# Nanobody substitutions against a bacterial DUF1844 domain-containing protein

Target sequence: MTDESYTEKQLFDMLISQSVYGVWIALGKMKNPVTDTTEVDLRSASLQIDMLEMINSRMEASLDENEKQYIDKILSELKMNFVEEEKKEEHSNDDTENKK

Starting nanobody, numbered sequentially along the chain: QVQLVESGGGLVQAGGSLRLSCAASGSSIRNFIMGWYRQAPGKQRELVAAINTDGGTYYADSVKGRFTLSRDNAKNTVYLQMNSLKPEDTAVYYCNVLFSPHYWGQGTQVTVSS

Predicted complex (target, then binder):
Amino acid sequence: MTDESYTEKQLFDMLISQSVYGVWIALGKMKNPVTDTTEVDLRSASLQIDMLEMINSRMEASLDENEKQYIDKILSELKMNFVEEEKKEEHSNDDTENKK
Amino acid sequence: QVQLVESGGGLVQAGGSLRLSCAASGSSIRNFIMGWYRQAPGKQRELVAAINTDGGTYYADSVKGRFTLSRDNAKNTVYLQMNSLKPEDTAVYYCNVLFSPHYWGQGTQVTVSS
Repeated sequence: MTDESYTEKQLFDMLISQSVYGVWIALGKMKNPVTDTTEVDLRSASLQIDMLEMINSRMEASLDENEKQYIDKILSELKMNFVEEEKKEEHSNDDTENKK
Repeated sequence: QVQLVESGGGLVQAGGSLRLSCAASGSSIRNFIMGWYRQAPGKQRELVAAINTDGGTYYADSVKGRFTLSRDNAKNTVYLQMNSLKPEDTAVYYCNVLFSPHYWGQGTQVTVSS
């Protein structure tokens, strides 16, 4: 008998943690478990942030106020980190261009 | 409702070891990504280590090579083995579902004296 009966709140937590974890991997903040390397993939990060925003939008009417504030904070932080990594790649590309 | 209780903290000399436990109740943690965080006085809570459902692990650079995170789904528990402890590891240690606001407990104090 499968004993894994989770509430909607717990399923929400699983979904959010998996989504944020994926964005952090794509932003190079955590090691990619498949490649065992830390790499920045801004296209993947952008797509995963967009997916998290879409999920949040579809769930919004069902979230309590603390959950809404927490997801808004998470999304704000992910977007800020995205911009920081985007700036690093611009400066790195400039440095590479100067070397070439 | 998942409830998480941290234990295993204490006072230890630099270079020593401690093993922290995070016992979960109310539901199985086997499908959660679990994280250990720490908060030193006057600092923000920081992620120290995380363990995926398949056992894959992440460690912050400051603890890599010294800390080992493991999970025992049969006991509904995660463990943080802390070796070669340094005074800068002094903090209250918390476990939670990774990136969740819902399950913070009281934490367990780790104090490393020089």

All structures here are computed, and the binding outcomes drawn from them are predictions, not measurements.

## CDR3 and CDR1 around target D13

The first mutant changes the nanobody's I to P at position 33, Y to I at 58 and H to D at 102. Predicted affinity decreases sharply against the starting design, which remains the reference. Binder H102 hydrogen-bonds to target D13 and E67, so an aspartate there plausibly meets repulsion. The mutant has no reliable modelled pose, leaving its own contacts unknown.

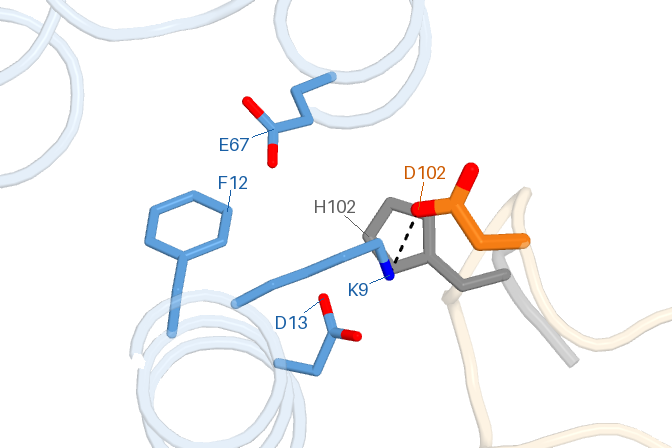
H to D at position 102, with the old side chain gray, the new one orange and target K9, F12, D13 and E67 blue. Dashes in these pictures mark polar contacts in a single prediction; the description keeps to bonds found in a majority of the models.

With R to W at position 30, F to V at 32 and S to L at 100, predicted affinity decreases greatly. The new side chains cannot reproduce binder R30's salt bridge to target D3 or binder S100's hydrogen bond to target D13, though the mutant's placement is too uncertain to check.

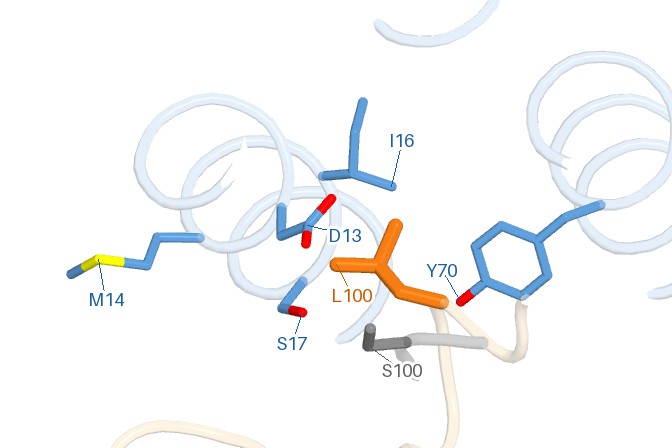
S to L at position 100, with target D13, M14, I16, S17 and Y70.

Combining S to G at position 27, V to K at 97 and S to N at 100 brings a large decrease in predicted affinity. Binder S27 and V97 only graze the target, and no dependable pose emerges. The larger side chains may crowd the approach to target D13.

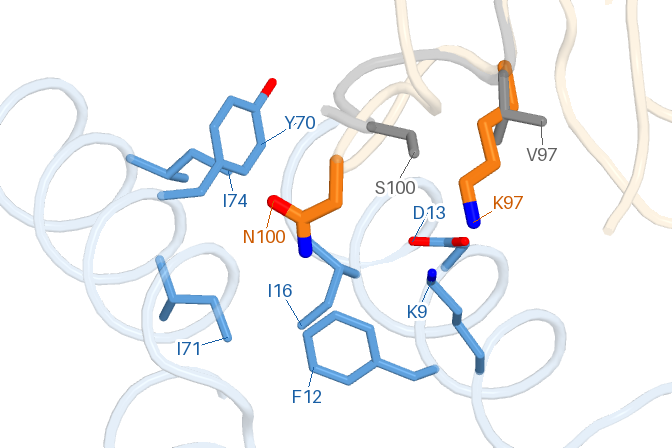
S to N at position 100 and V to K at 97, with target F12, D13, I16 and Y70.

For F to L at position 32, Y to G at 58 and Y to T at 103, predicted affinity decreases steeply. The mutant's docking is unresolved, but three aromatic rings are gone: binder F32 against target Y6, Q10 and M14, binder Y58 against target M30, and binder Y103 against target D13.

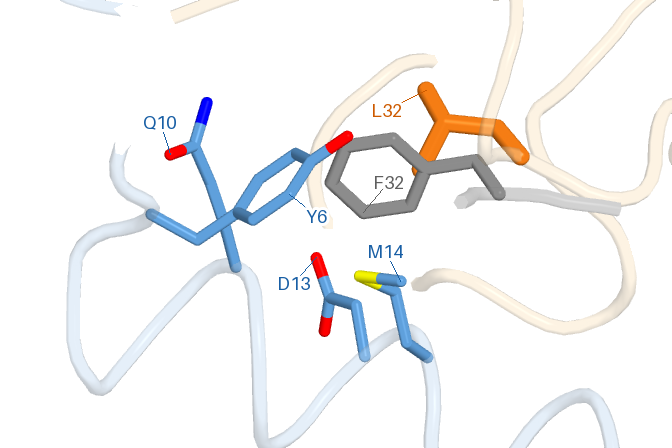
F to L at position 32, with target Y6, Q10, D13 and M14.

The next mutant has S to N at position 28, I to T at 29 and Y to K at 103, and predicted affinity decreases markedly. Binder S28 bonds to target Y6 through the backbone, binder I29 has no stable contact, and lysine might be expected to suit target D13. With no trustworthy pose, the contacts do not explain the loss.

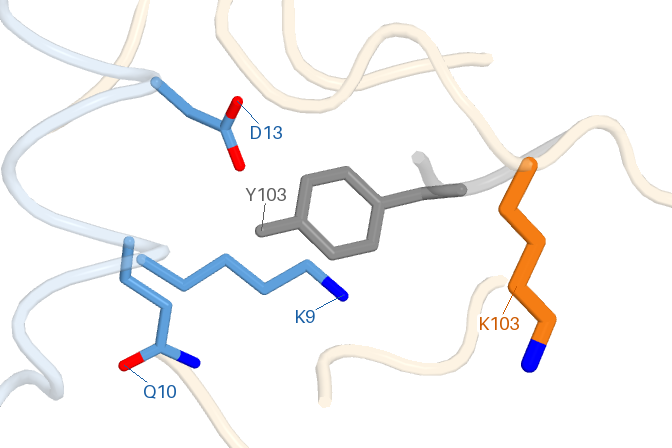
Y to K at position 103, with target K9, Q10 and D13.

## The target Y21 face and the Y6 patch

Predicted affinity decreases greatly with S to N at position 28, L to D at 98 and F to L at 99. Binder L98 lies against target Y21, and binder F99 against target V20, W24 and M30. Adding charge and removing a ring probably suits this hydrophobic surface poorly, although the mutant cannot be placed reliably.

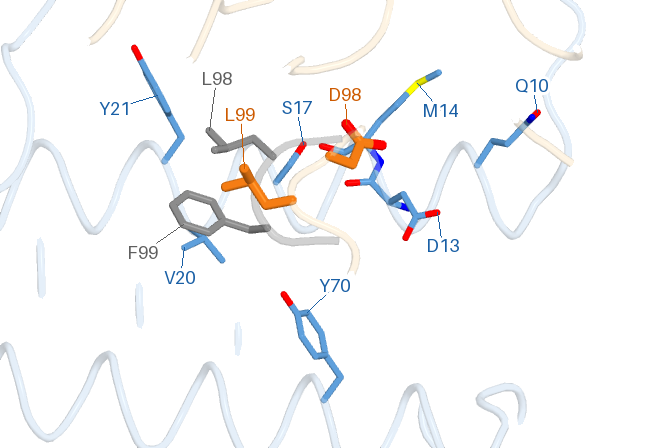
F to L at position 99 and L to D at 98, with target S17, V20, Y21 and Y70.

When N goes to P at position 31, S to N at 100 and Y to S at 103, predicted affinity decreases sharply. Binder N31 hydrogen-bonds to target E4 and Y6. Proline lacks that amide and could distort CDR1, while the other substitutions alter both positions' bonds to target D13. The new arrangement is undetermined.

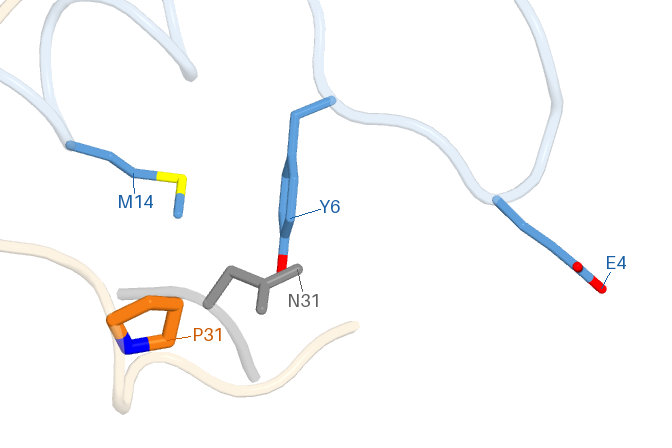
N to P at position 31, with target E4, Y6 and M14.

F to L at position 32, Y to H at 58 and L to N at 98 together give a large decrease in predicted affinity. Nonpolar surface shrinks opposite target Y6, M14, M30 and Y21, and without a credible pose no single substitution can be blamed.

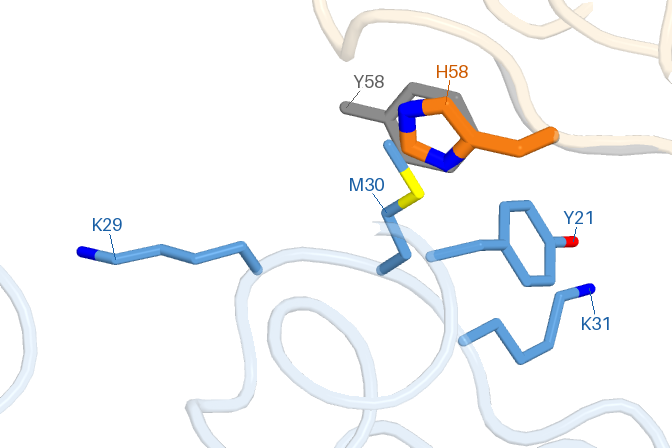
Y to H at position 58, with target Y21, K29, M30 and K31.

With I to H at position 33, Y to H at 58 and Y to Q at 103, predicted affinity increases greatly, and this mutant becomes the reference. Binder I33 rested against target S17, Q18 and Y21; histidine keeps the Y21 contact and hydrogen-bonds to Q18. Binder H58 still meets target M30, and adds contact with target W24 and a bond to the target K29 backbone. Small polar rings seem to suit surfaces that offer both packing and hydrogen bonds.

Binder Q103 gives up the tyrosine's bond to target D13, while binder N52 gains one to target Y21. Credit cannot be divided among the three substitutions, but H58 was also in the previous mutant, so its companions evidently matter.

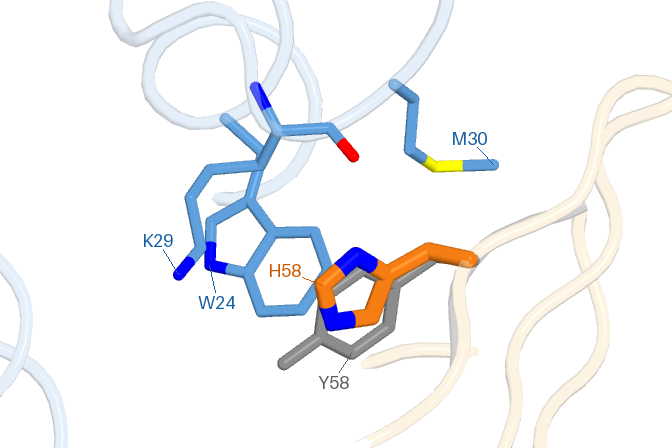
Y to H at position 58, with target W24, K29 and M30.

On this background, R to K at position 30, N to F at 31 and N to D at 52 increase predicted affinity, and all three carry forward into a new reference. Binder N31 had no stable contact left, whereas F31 settles against target Y6 and M14, a natural site for an aromatic ring. Binder D52 keeps the bond to target Y21, and neither residue at position 30 engages the target. Binder P101 gains contacts with target N66 and E67 as binder H102 loses its hold on target K9, F12 and D13. The new ring is a plausible, though not isolated, cause of the gain.

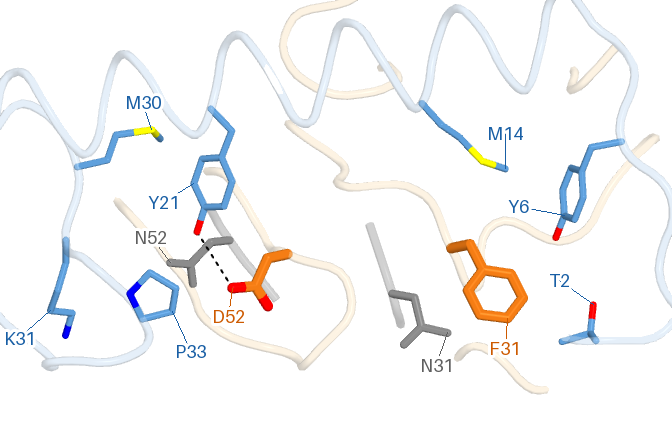
N to D at position 52 and N to F at 31, with target Y6, M14, Y21 and M30.

## CDR1 and the target's N-terminal segment

Changing S to L at position 27, F to E at 31 and L to D at 98 decreases predicted affinity greatly. Binder L27 loses the serine's bond to target Q10, and binder E31 leaves target Y6 and M14. The pose shifts, and binder S28 and F32 also lose target Y6. Binder D98 retains the backbone bond to target S17, and binder Y37 newly reaches target Y70, but this apparently cannot offset the lost CDR1 contacts.

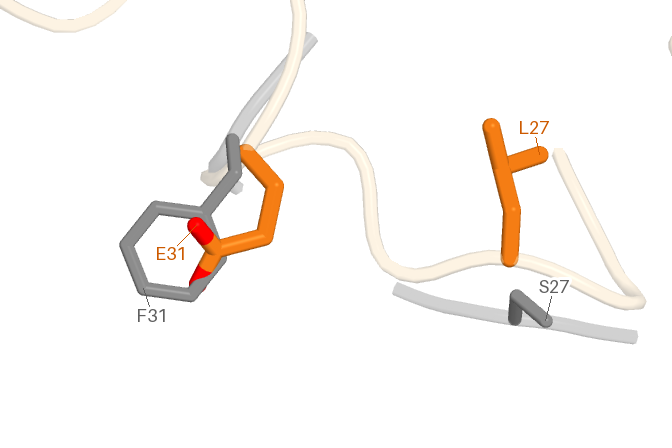
F to E at position 31 and S to L at 27, with no target residue close enough to be drawn.

F to N at position 31 and H to I at 33 restore two starting residues, alongside H to D at 102. Predicted affinity decreases steeply, and no clear pose remains. The rings facing target Y6, M14, Q18 and Y21 are removed, and an acid again sits where it could repel target D13.

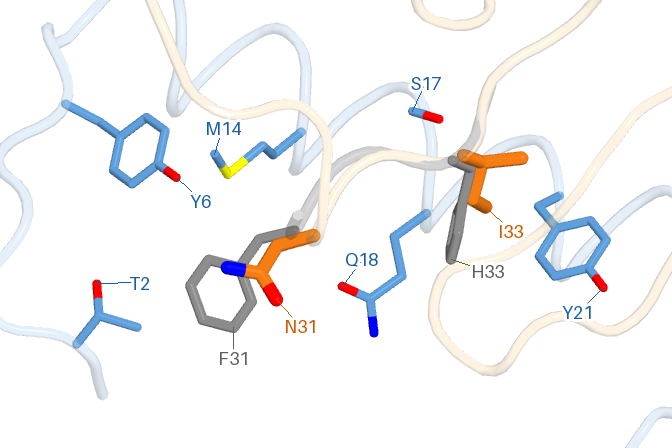
F to N at position 31 and H to I at 33, with target Y6, M14, Q18 and Y21.

A large decrease in predicted affinity follows S to T at position 28, F to R at 32 and H to Q at 58. Arginine is probably a poor substitute for the ring against target Y6 and M14, and glutamine offers target M30 no flat face. The mutant's own contacts are uncertain.

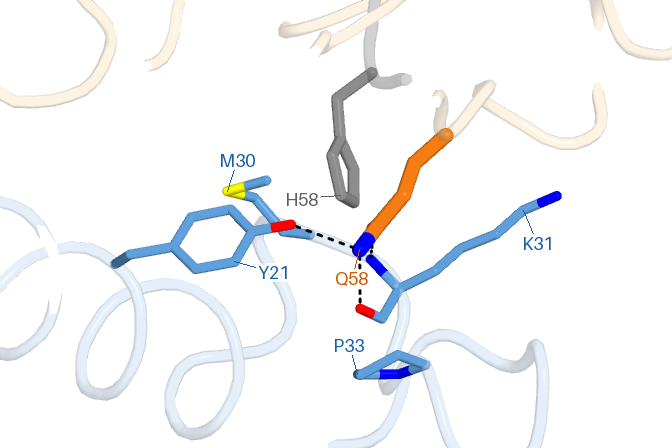
H to Q at position 58, with target Y21, M30, K31 and P33.

## CDR3 between target W24 and Y70

With S to R at position 28, F to L at 32 and F to V at 99, predicted affinity decreases sharply. Binder F99 spans target V20, Y21, W24 and M30, a pocket that valine seems too small to fill. The model cannot settle on a pose.

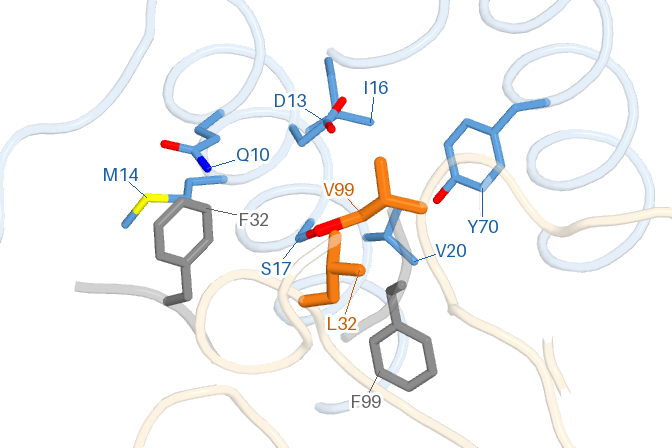
F to V at position 99 and F to L at 32, with target Q10, M14, V20 and Y70.

Predicted affinity decreases greatly for D to M at position 52, H to W at 58 and F to I at 99. Methionine cannot match binder D52's bond to target Y21, tryptophan may crowd target M30, and isoleucine removes the pocket's ring. No reliable pose is available to confirm these readings.

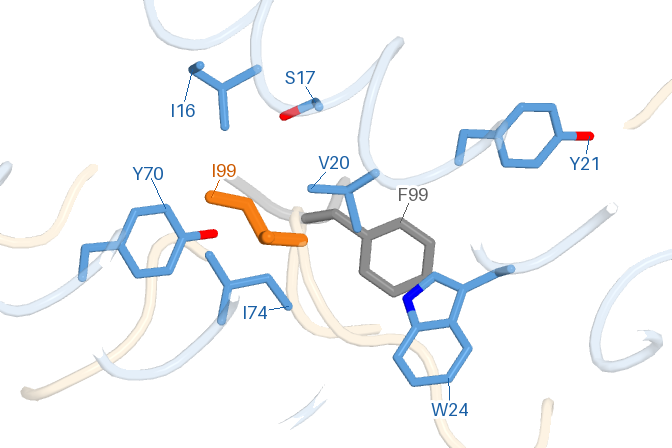
F to I at position 99, with target V20, Y21, W24 and Y70.

For F to V at position 32, L to H at 98 and P to Q at 101, predicted affinity decreases markedly. Binder P101 nestles among target F12, D13, I16, E67 and Y70. Glutamine may lose both that compact fit and the loop's rigidity, though the mutant's position is unresolved.

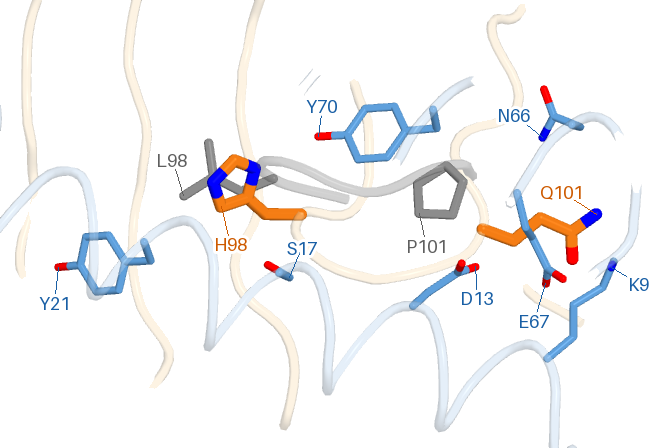
P to Q at position 101 and L to H at 98, with target D13, S17, Y21, E67 and Y70.

## The complex as a whole

The best design carries K30, F31, H33, D52, H58 and Q103. Its interface is modelled with confidence, and its predicted affinity is far above that of the start.

Final sequence: QVQLVESGGGLVQAGGSLRLSCAASGSSIKFFHMGWYRQAPGKQRELVAAIDTDGGTHYADSVKGRFTLSRDNAKNTVYLQMNSLKPEDTAVYYCNVLFSPHQWGQGTQVTVSS

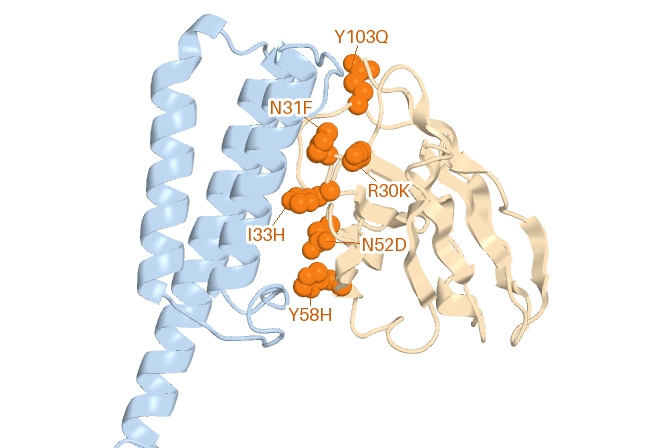
The final complex, with the target pale blue, the nanobody pale orange and side chains that differ from the start as orange spheres.

Every mutant changes three positions, so preferences at single positions are inferences. The predictions favor aromatic rings at binder 31 and 32 over target Y6 and M14, supported by serines at 27 and 28 that bond to target Q10 and Y6. Around target Q18, Y21 and M30, they favor histidines at binder 33 and 58 and a hydrogen-bond acceptor at 52. In CDR3 they favor leucine at 98, phenylalanine at 99 in the target's V20, Y21, W24 and M30 pocket, a small serine at 100, and proline at 101 against target F12, I16 and Y70.

They disfavor replacing binder F32 or F99, even with aliphatic residues, as well as charged or polar residues at 98, larger side chains at 100, and acids at 31 or 102.